Student: The target is a calponin-homology (CH) domain-containing protein from Clupeocephala, possibly just one domain of it: MEWRQQTSVSCADAFTEAQRWIEEVTGKSFGCNNFRAALENGVLLCDLINQLKPGIIKRLNRLSTPIAGLDNVSVFLKACGKLGLNVSQLFHPGDLQDLSTRVLITIYWLGRKAHLDPFYSGPQLNFKAFEGLLGLALSKVNLLFRLPVMHSWSTHFSC

The starting design is a 69-residue minibinder: SSEEERRRLRRRLRRLIRQFRALVRRFERARRNPGGPSPAAKARLDRMLASALSVLSQILDVIREMRRS

Structure prediction before any mutation:
């Protein structure tokens, strides 16, 4: 019964820590308890990376339209590349809607970049909070190992 | 062909899942027997976490490719 000790509550810890870190670095509130809703317009993400590396994003679109949000997310992901994150560390824009775990992993890698940057003196991400993703993911991949088609993966990661 | 590509993705997925399970198992063993609260023990656990999350990201990317898109 070892697998049950690794399950579930840990996903919430990673979401809580990601929110805490983003809010502390940017000095701005999510304004709600919904991870997707807070981040989907890309503004907080762009503000985050601008605090990690001032000036890396020159302009962002503060309009409240879906097109503005897509632009901001694209600019954020490009800036992550400039910081040295590789493609495998980056979420796809659609993941903000239906694969929040992938978004969390990108935030984790940004936190590691910030931790190793001698010129960054702001708040640090608590990496321990992300350990719970391993238990949740392990239980999901054990199920998927038996299945020929993985259509419901994103649903199982919706915390 | 499409069928051949799908088979290749499944083989890659199976390999990545095996790698992930092994990394998580190693991580859990190390967590239970950390060798104390030393900075070196914490750094080792942190590197193991990073490795496991890297493989997990690759798993998620393969699943995305299989769903297509």
């Amino acid at each position: 019964m070892e697998w049950r000790q690794q399950t579930s509550v840990s996903c919430a810890d990673a979401f809580t820590e990601a929110q805490r870190w983003i809010e502390e670095v940017t000095g701005k509130s999510f304004g709600c308890n919904n991870f997707r809703a807070a981040l989907e317009n890309g503004v907080l993400l762009c503000d985050l990376i601008n605090q990690l590396k001032p000036g890396i994003i020159k302009r962002l679109n503060r309009l409240s339209t879906p097109i503005a949000g897509l632009d901001n997310v694209s600019v954020f992901l490009k800036a992550c590349g400039k910081l040295g994150l590789n493609v495998s560390q980056l979420f796809h824009p659609g993941d903000l809607q239906d694969l929040s775990t992938r978004v969390l992993i990108t935030i984790y890698w940004l936190g590691r970049k910030a931790h190793l940057d001698p010129f960054y003196s702001g708040p640090q991400l608590n990496f321990k909070a992300f350990e719970g993703l391993l238990g949740l993911a392990l239980s999901k991949v054990n199920l998927l190992f038996r299945l020929p088609v993985m259509h419901s993966w994103s649903t199982h990661f919706s915390c | 062909s499409s069928e051949e590509e799908r088979r290749r993705l499944r083989r890659r997925l199976r390999r990545l899942i095996r790698q992930f399970r092994a990394l998580v198992r190693r991580f859990e063993r190390a967590r239970r027997n950390p060798g104390g609260p030393s900075p070196a023990a914490k750094a080792r656990l942190d590197r193991m976490l990073a490795s496991a999350l890297s493989v997990l990201s690759q798993i998620l990317d393969v699943i995305r490719e299989m769903r297509r898109s």

How does it sit on the target?

Tutor: It binds through two helices in the model. All structures and binding effects here come from prediction, not laboratory measurement. On the first helix, binder I17 and F20 cover a hydrophobic stretch around target V141, while R31 forms a salt bridge with target E131. On the second, binder L49, A50 and L53 gather around target Y108, and D61 and R64 pair with target R102 and D95, respectively.

Student: Taking that as the parent sequence, what does R10T do on the first helix?

Tutor: It is predicted to be neutral. Binder R10 has no consistent partner, and threonine picks up a contact with target M150, apparently too little to matter. The parent sequence stays.

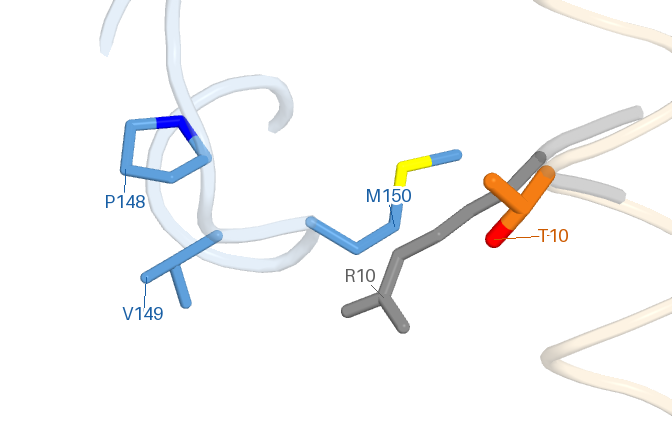
R10T near target P148, V149 and M150, with the old side chain gray, the new one orange and target residues blue. Throughout, dashed lines are the polar contacts of just the one model drawn; the text follows the consensus of the predictions, so the two can differ.

Student: What about I17R+R31Q+L60Y?

Tutor: Predicted binding is about the same, so none is kept. Binder R17 still lies against target V141 and F145 and hydrogen-bonds to N142, while binder R21 loses its own bond to N142. Q31 reduces the salt bridge with target E131 to a hydrogen bond, and Y60 spreads beyond target R102 to L99, T101, I105 and F157. Gains and losses may cancel.

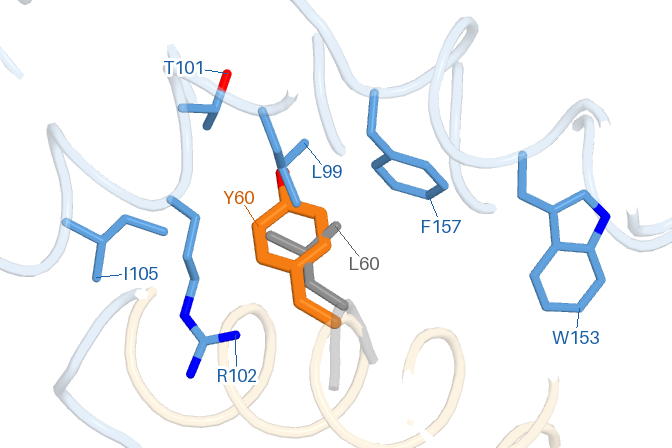
L60Y with target L99, T101, R102, I105, W153 and F157.

Student: And L13M+I63T+R64L?

Tutor: This candidate performs on a par with the parent sequence in silico and is set aside. Binder M13 lets go of target M150, T63 still meets W153, and L64 keeps H92 but cannot form the salt bridge with D95. Neither lost contact seems essential.

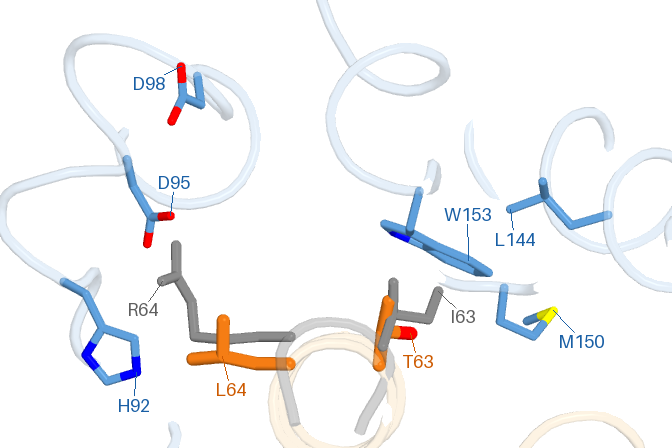
I63T+R64L among target H92, D95, D98, M150 and W153.

Student: How does L53D fare, in the second helix?

Tutor: It is predicted to be strongly deleterious and is dropped. Binder L53 nestles among target Y108, L133 and L134, whereas the aspartate version yields no reliable placement, so its contacts cannot be read. The likely problem is the cost of stripping water from a charge to put it in a hydrophobic site.

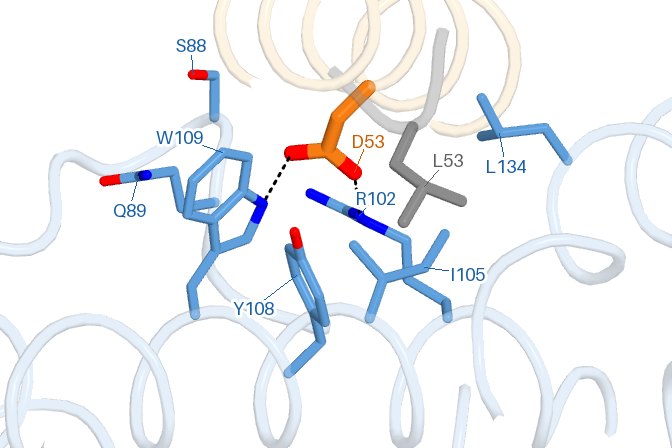
L53D with target I105, Y108, W109 and L134.

Student: What happens with A50D, one turn away?

Tutor: The candidate outperforms the parent sequence in silico and replaces it. Binder A50 simply touches target Y108, W109 and R112. Aspartate stays against W109 while adding a hydrogen bond to Y108 and a salt bridge with R112. The gain plausibly arises because this spot, though close to position 53, offers polar partners for a carboxylate.

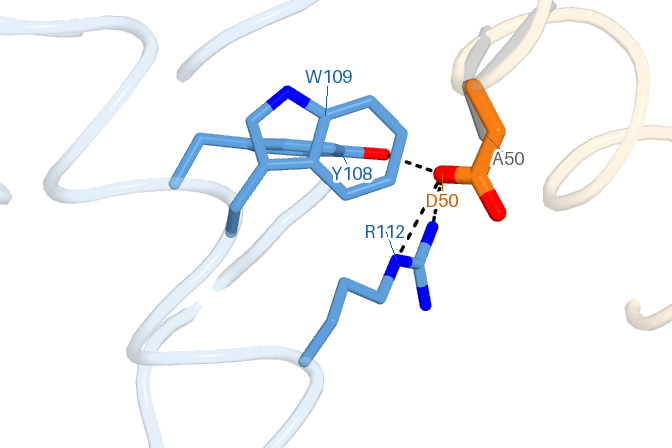
A50D beside target Y108, W109 and R112.

Student: With D50 in place, what does L53S do?

Tutor: Predicted binding is far weaker, so leucine stays. Where binder L53 rests on target I105, Y108 and L134, serine only grazes S88, I105 and W109. The binder shifts, and its D50 loses the bonds to target Y108 and R112. Serine is uncharged, which suggests that this site needs hydrophobic bulk as well as freedom from charge.

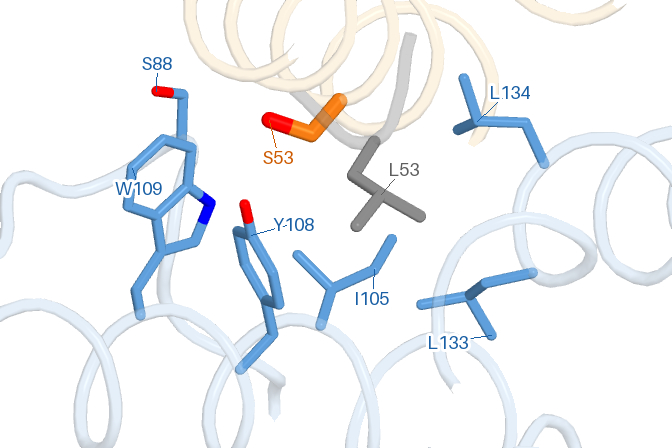
L53S with target S88, I105, Y108, W109 and L134.

Student: How about L53M+S54D+L60S?

Tutor: That is a better predicted binder, and it becomes the parent sequence. Flexible, nonpolar M53 keeps leucine's partners and also reaches target W109. Binder D54 settles against W109 too, which S54 hardly reached. S60 gives up leucine's contacts with target L99, T101 and W153 but hydrogen-bonds to R102. Elsewhere, binder R64 loses its salt bridge with target D95, and R31 gains a hydrogen bond to T7. The mutations arrive together, so none can take the credit alone.

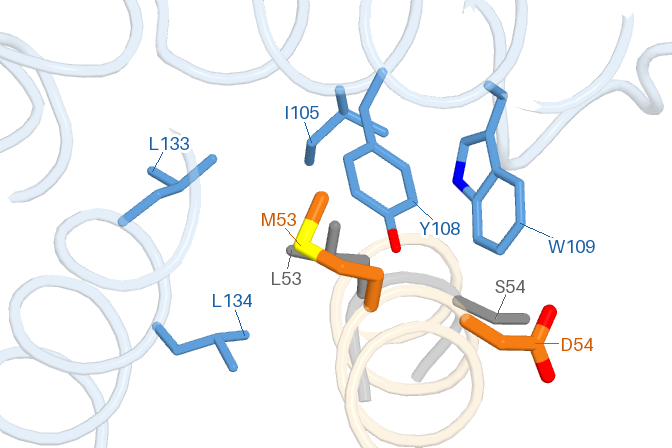
L53M+S54D with target I105, Y108, W109, L133 and L134.

Student: What comes of L49F+D61H+R64H?

Tutor: The combination is predicted to be neutral and is not adopted. Binder F49 keeps target Y108 and L134 but trades F127 for F130 and E131. H61 forfeits the salt bridge with target R102 and lies against V87 and S88. H64 hydrogen-bonds to target H92 and removes an arginine that sat near the similarly positive R102. Opposing effects could be hidden here.

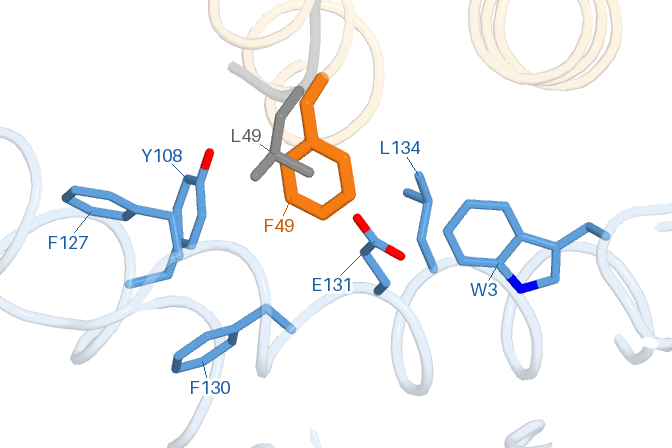
L49F with target Y108, F127, F130, E131 and L134.

Student: And F20L+L49F+D54T?

Tutor: It underperforms by a wide margin in silico and is discarded. Binder F20 spans target L134, A137, L138 and V141, but the smaller leucine only brushes L134. T54 nearly loses target W109, and F49 again moves from F127 toward F130. Uncovering the hydrophobic patch is a plausible cost, but this candidate cannot apportion the blame.

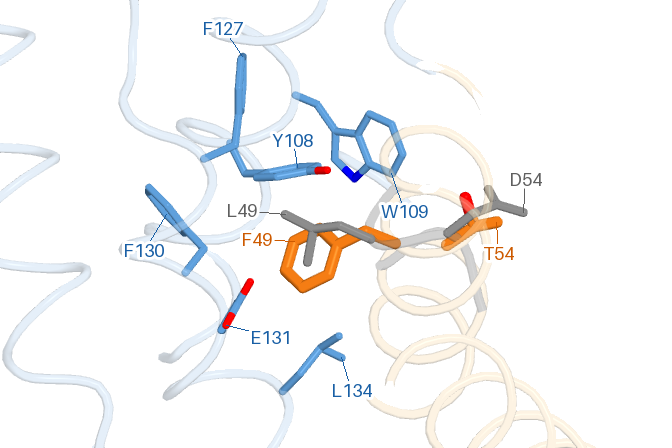
L49F+D54T with target Y108, W109, F127, F130 and L134.

Student: What does I17M change?

Tutor: Predicted binding hardly moves, and I17 remains. Methionine retains target V141 and F145 and adds L144, while binder M53 and L56 lose target I105 and F157, respectively. Either hydrophobic side chain seems adequate here.

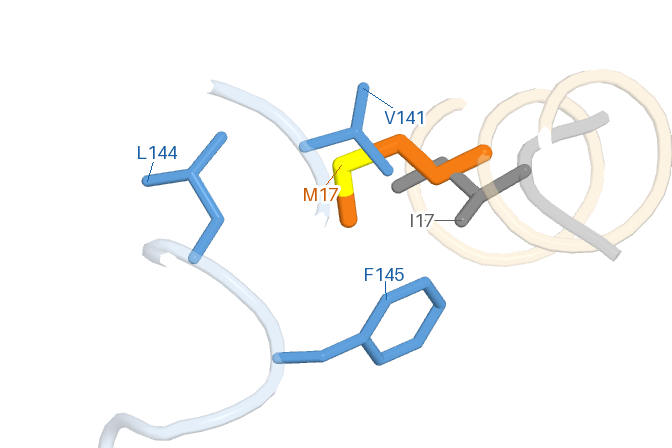
I17M beside target V141, L144 and F145.

Student: How does F20Y+S60M+R67K compare?

Tutor: It is a poorer predicted binder, so the parent sequence stands. Binder Y20 keeps the ring's contacts and hydrogen-bonds to the backbone of target L134. M60 touches target R102 and I105 but lacks serine's hydrogen bond, and K67 loses target S154. The cost might lie in those losses or in placing a hydroxyl on a nonpolar patch; the effects cannot be separated.

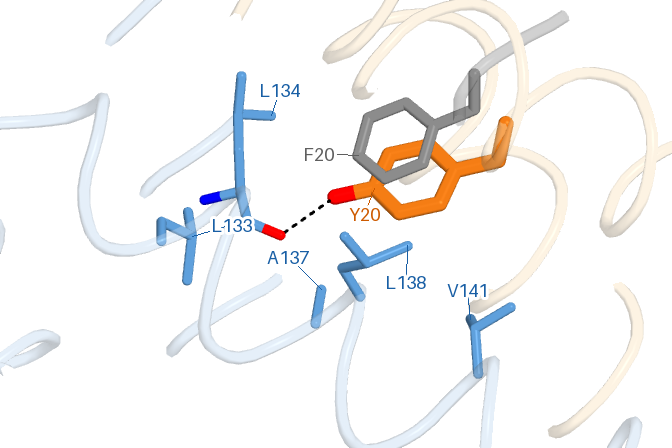
F20Y with target L134, A137, L138 and V141.

Student: What about L49F by itself?

Tutor: Alone, it is predicted to be highly deleterious and is rejected. The ring again swaps target F127 for F130 and E131, while binder M53 loses target I105 and L56 loses F157. Its bulk may disturb the seating of the second helix. It could therefore account for the drop with F20L+L49F+D54T. The neutral result alongside D61H+R64H suggests that those mutations compensate, though the contacts do not establish how.

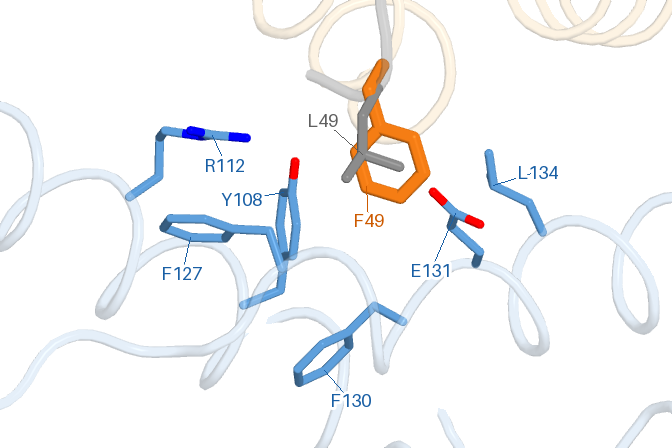
L49F with target Y108, R112, F127, F130 and L134.

Student: And D50F+Q58S+I63L?

Tutor: In silico it is level with the parent sequence, which is retained. Binder F50 loses the hydrogen bond to target Y108 and the salt bridge with R112, yet still lies against W109 and R112. S58, like glutamine, scarcely meets target S88, and L63 adds F157 to its W153 contact. Extra nonpolar contact may offset the lost polar bonds, so aspartate need not be the only option at 50.

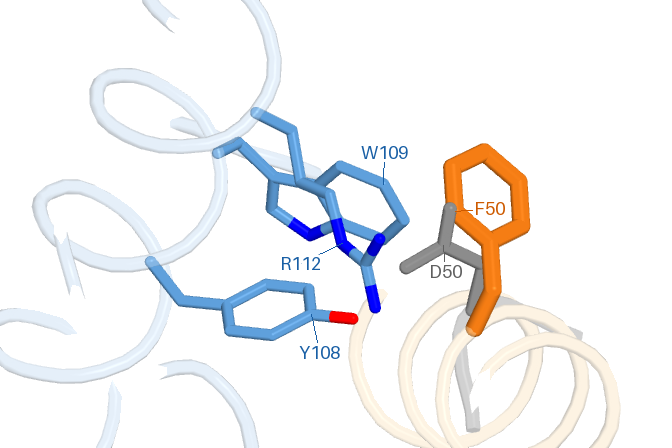
D50F beside target Y108, W109 and R112.

Student: What does L49Y do?

Tutor: Predicted binding is much weaker, and L49 stays. Tyrosine takes the same partners as phenylalanine, leaving target F127, and adds a hydrogen bond to the backbone of F130. Binder F27 loses target E131, and R31 loses its bond to T7. The new hydrogen bond apparently cannot make up for an aromatic ring's awkward fit.

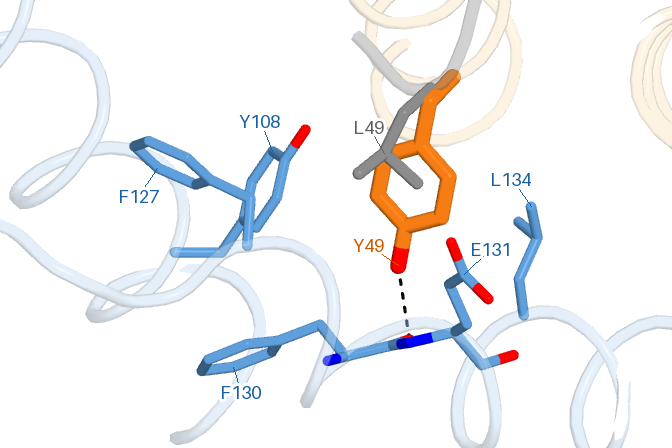
L49Y with target Y108, F127, F130, E131 and L134.

Student: How about F27Y+M53F+R64N?

Tutor: These are predicted to be neutral together and are not carried forward. Binder Y27 leaves target L134, touches W3 and hydrogen-bonds to E131. F53 trades target I105 for F130 and L133 while keeping Y108, W109 and L134. N64 removes the positive charge beside target R102, but binder D61 loses its salt bridge there. At least in this company, position 53 seems to accept a ring.

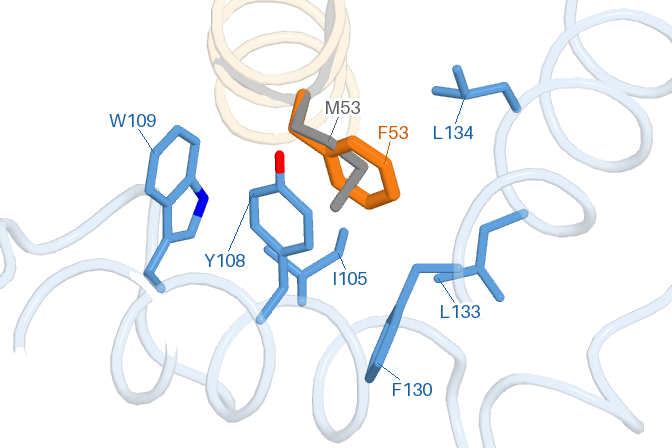
M53F with target I105, Y108, W109, F130, L133 and L134.

Student: What is the effect of A52L+Q58N+D61E?

Tutor: It is neither a better nor a poorer predicted binder, so nothing is adopted. Binder L52 touches target L134 just as alanine does, and E61 preserves the salt bridge with R102. N58 gains a hydrogen bond to target S88, while binder R31 loses one to T7. The main interactions survive, consistent with the unchanged result.

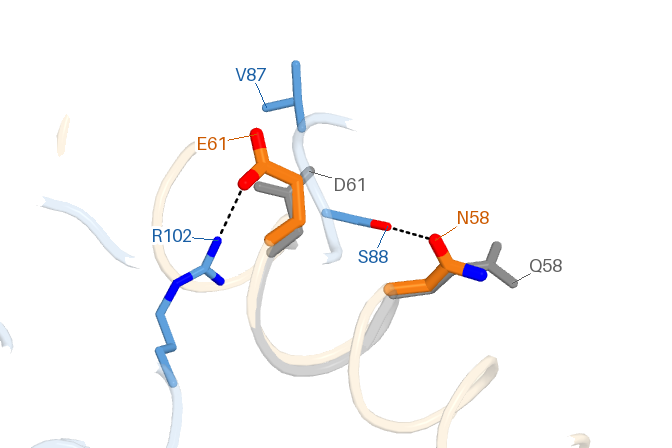
Q58N+D61E near target V87, S88 and R102.

Student: And R31K?

Tutor: Predicted binding is essentially unchanged, and R31 stays. Lysine maintains the salt bridge with target E131 but lacks arginine's hydrogen bond to T7, which suggests that bond is dispensable.

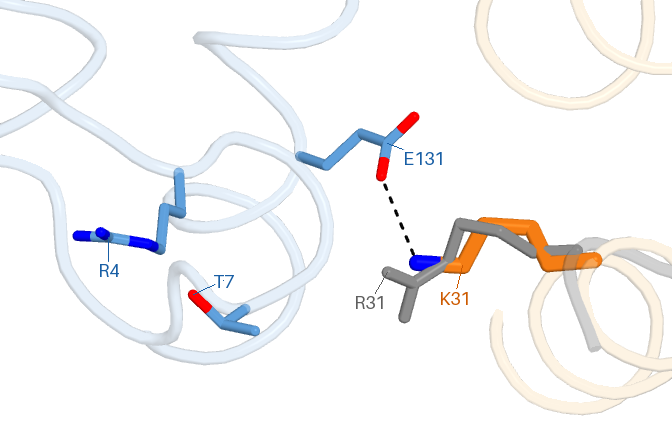
R31K near target R4, T7 and E131.

Student: Which design comes out best overall?

Tutor: The one carrying A50D+L53M+S54D+L60S. It outperforms the starting design in silico, and its interface is predicted with confidence: SSEEERRRLRRRLRRLIRQFRALVRRFERARRNPGGPSPAAKARLDRMLDSAMDVLSQISDVIREMRRS

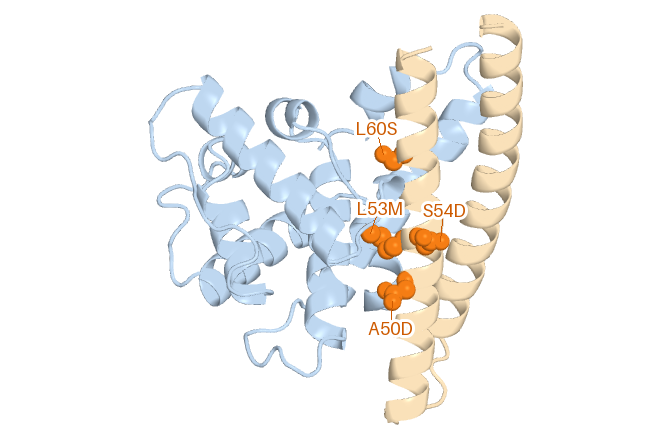
The final complex, with the target pale blue, the binder pale orange and side chains that differ from the start as orange spheres.

Student: So what does this target want from a binder?

Tutor: The predictions favor a hydrophobic center with polar partners around it. Binder position 53 needs a substantial nonpolar side chain against target Y108 and L134: leucine or methionine, or phenylalanine in the combination tried. Position 49 does best with leucine, which reaches target F127 in the final design. On the first helix, F20 covers target L134, A137, L138 and V141 and is prudent to keep, although it is never mutated alone. Isoleucine or methionine serves at 17.

At the rim, the clearest predicted gain is aspartate at binder position 50, facing target Y108 and R112. D54 by target W109 and S60 by R102 are favored as a package with M53. Either arginine or lysine at 31 pairs with target E131, and positions 10, 58, 63 and 64 appear forgiving.

The predictions argue against aspartate or serine at 53, and against an aromatic ring introduced alone at 49, even one that brings an extra hydrogen bond.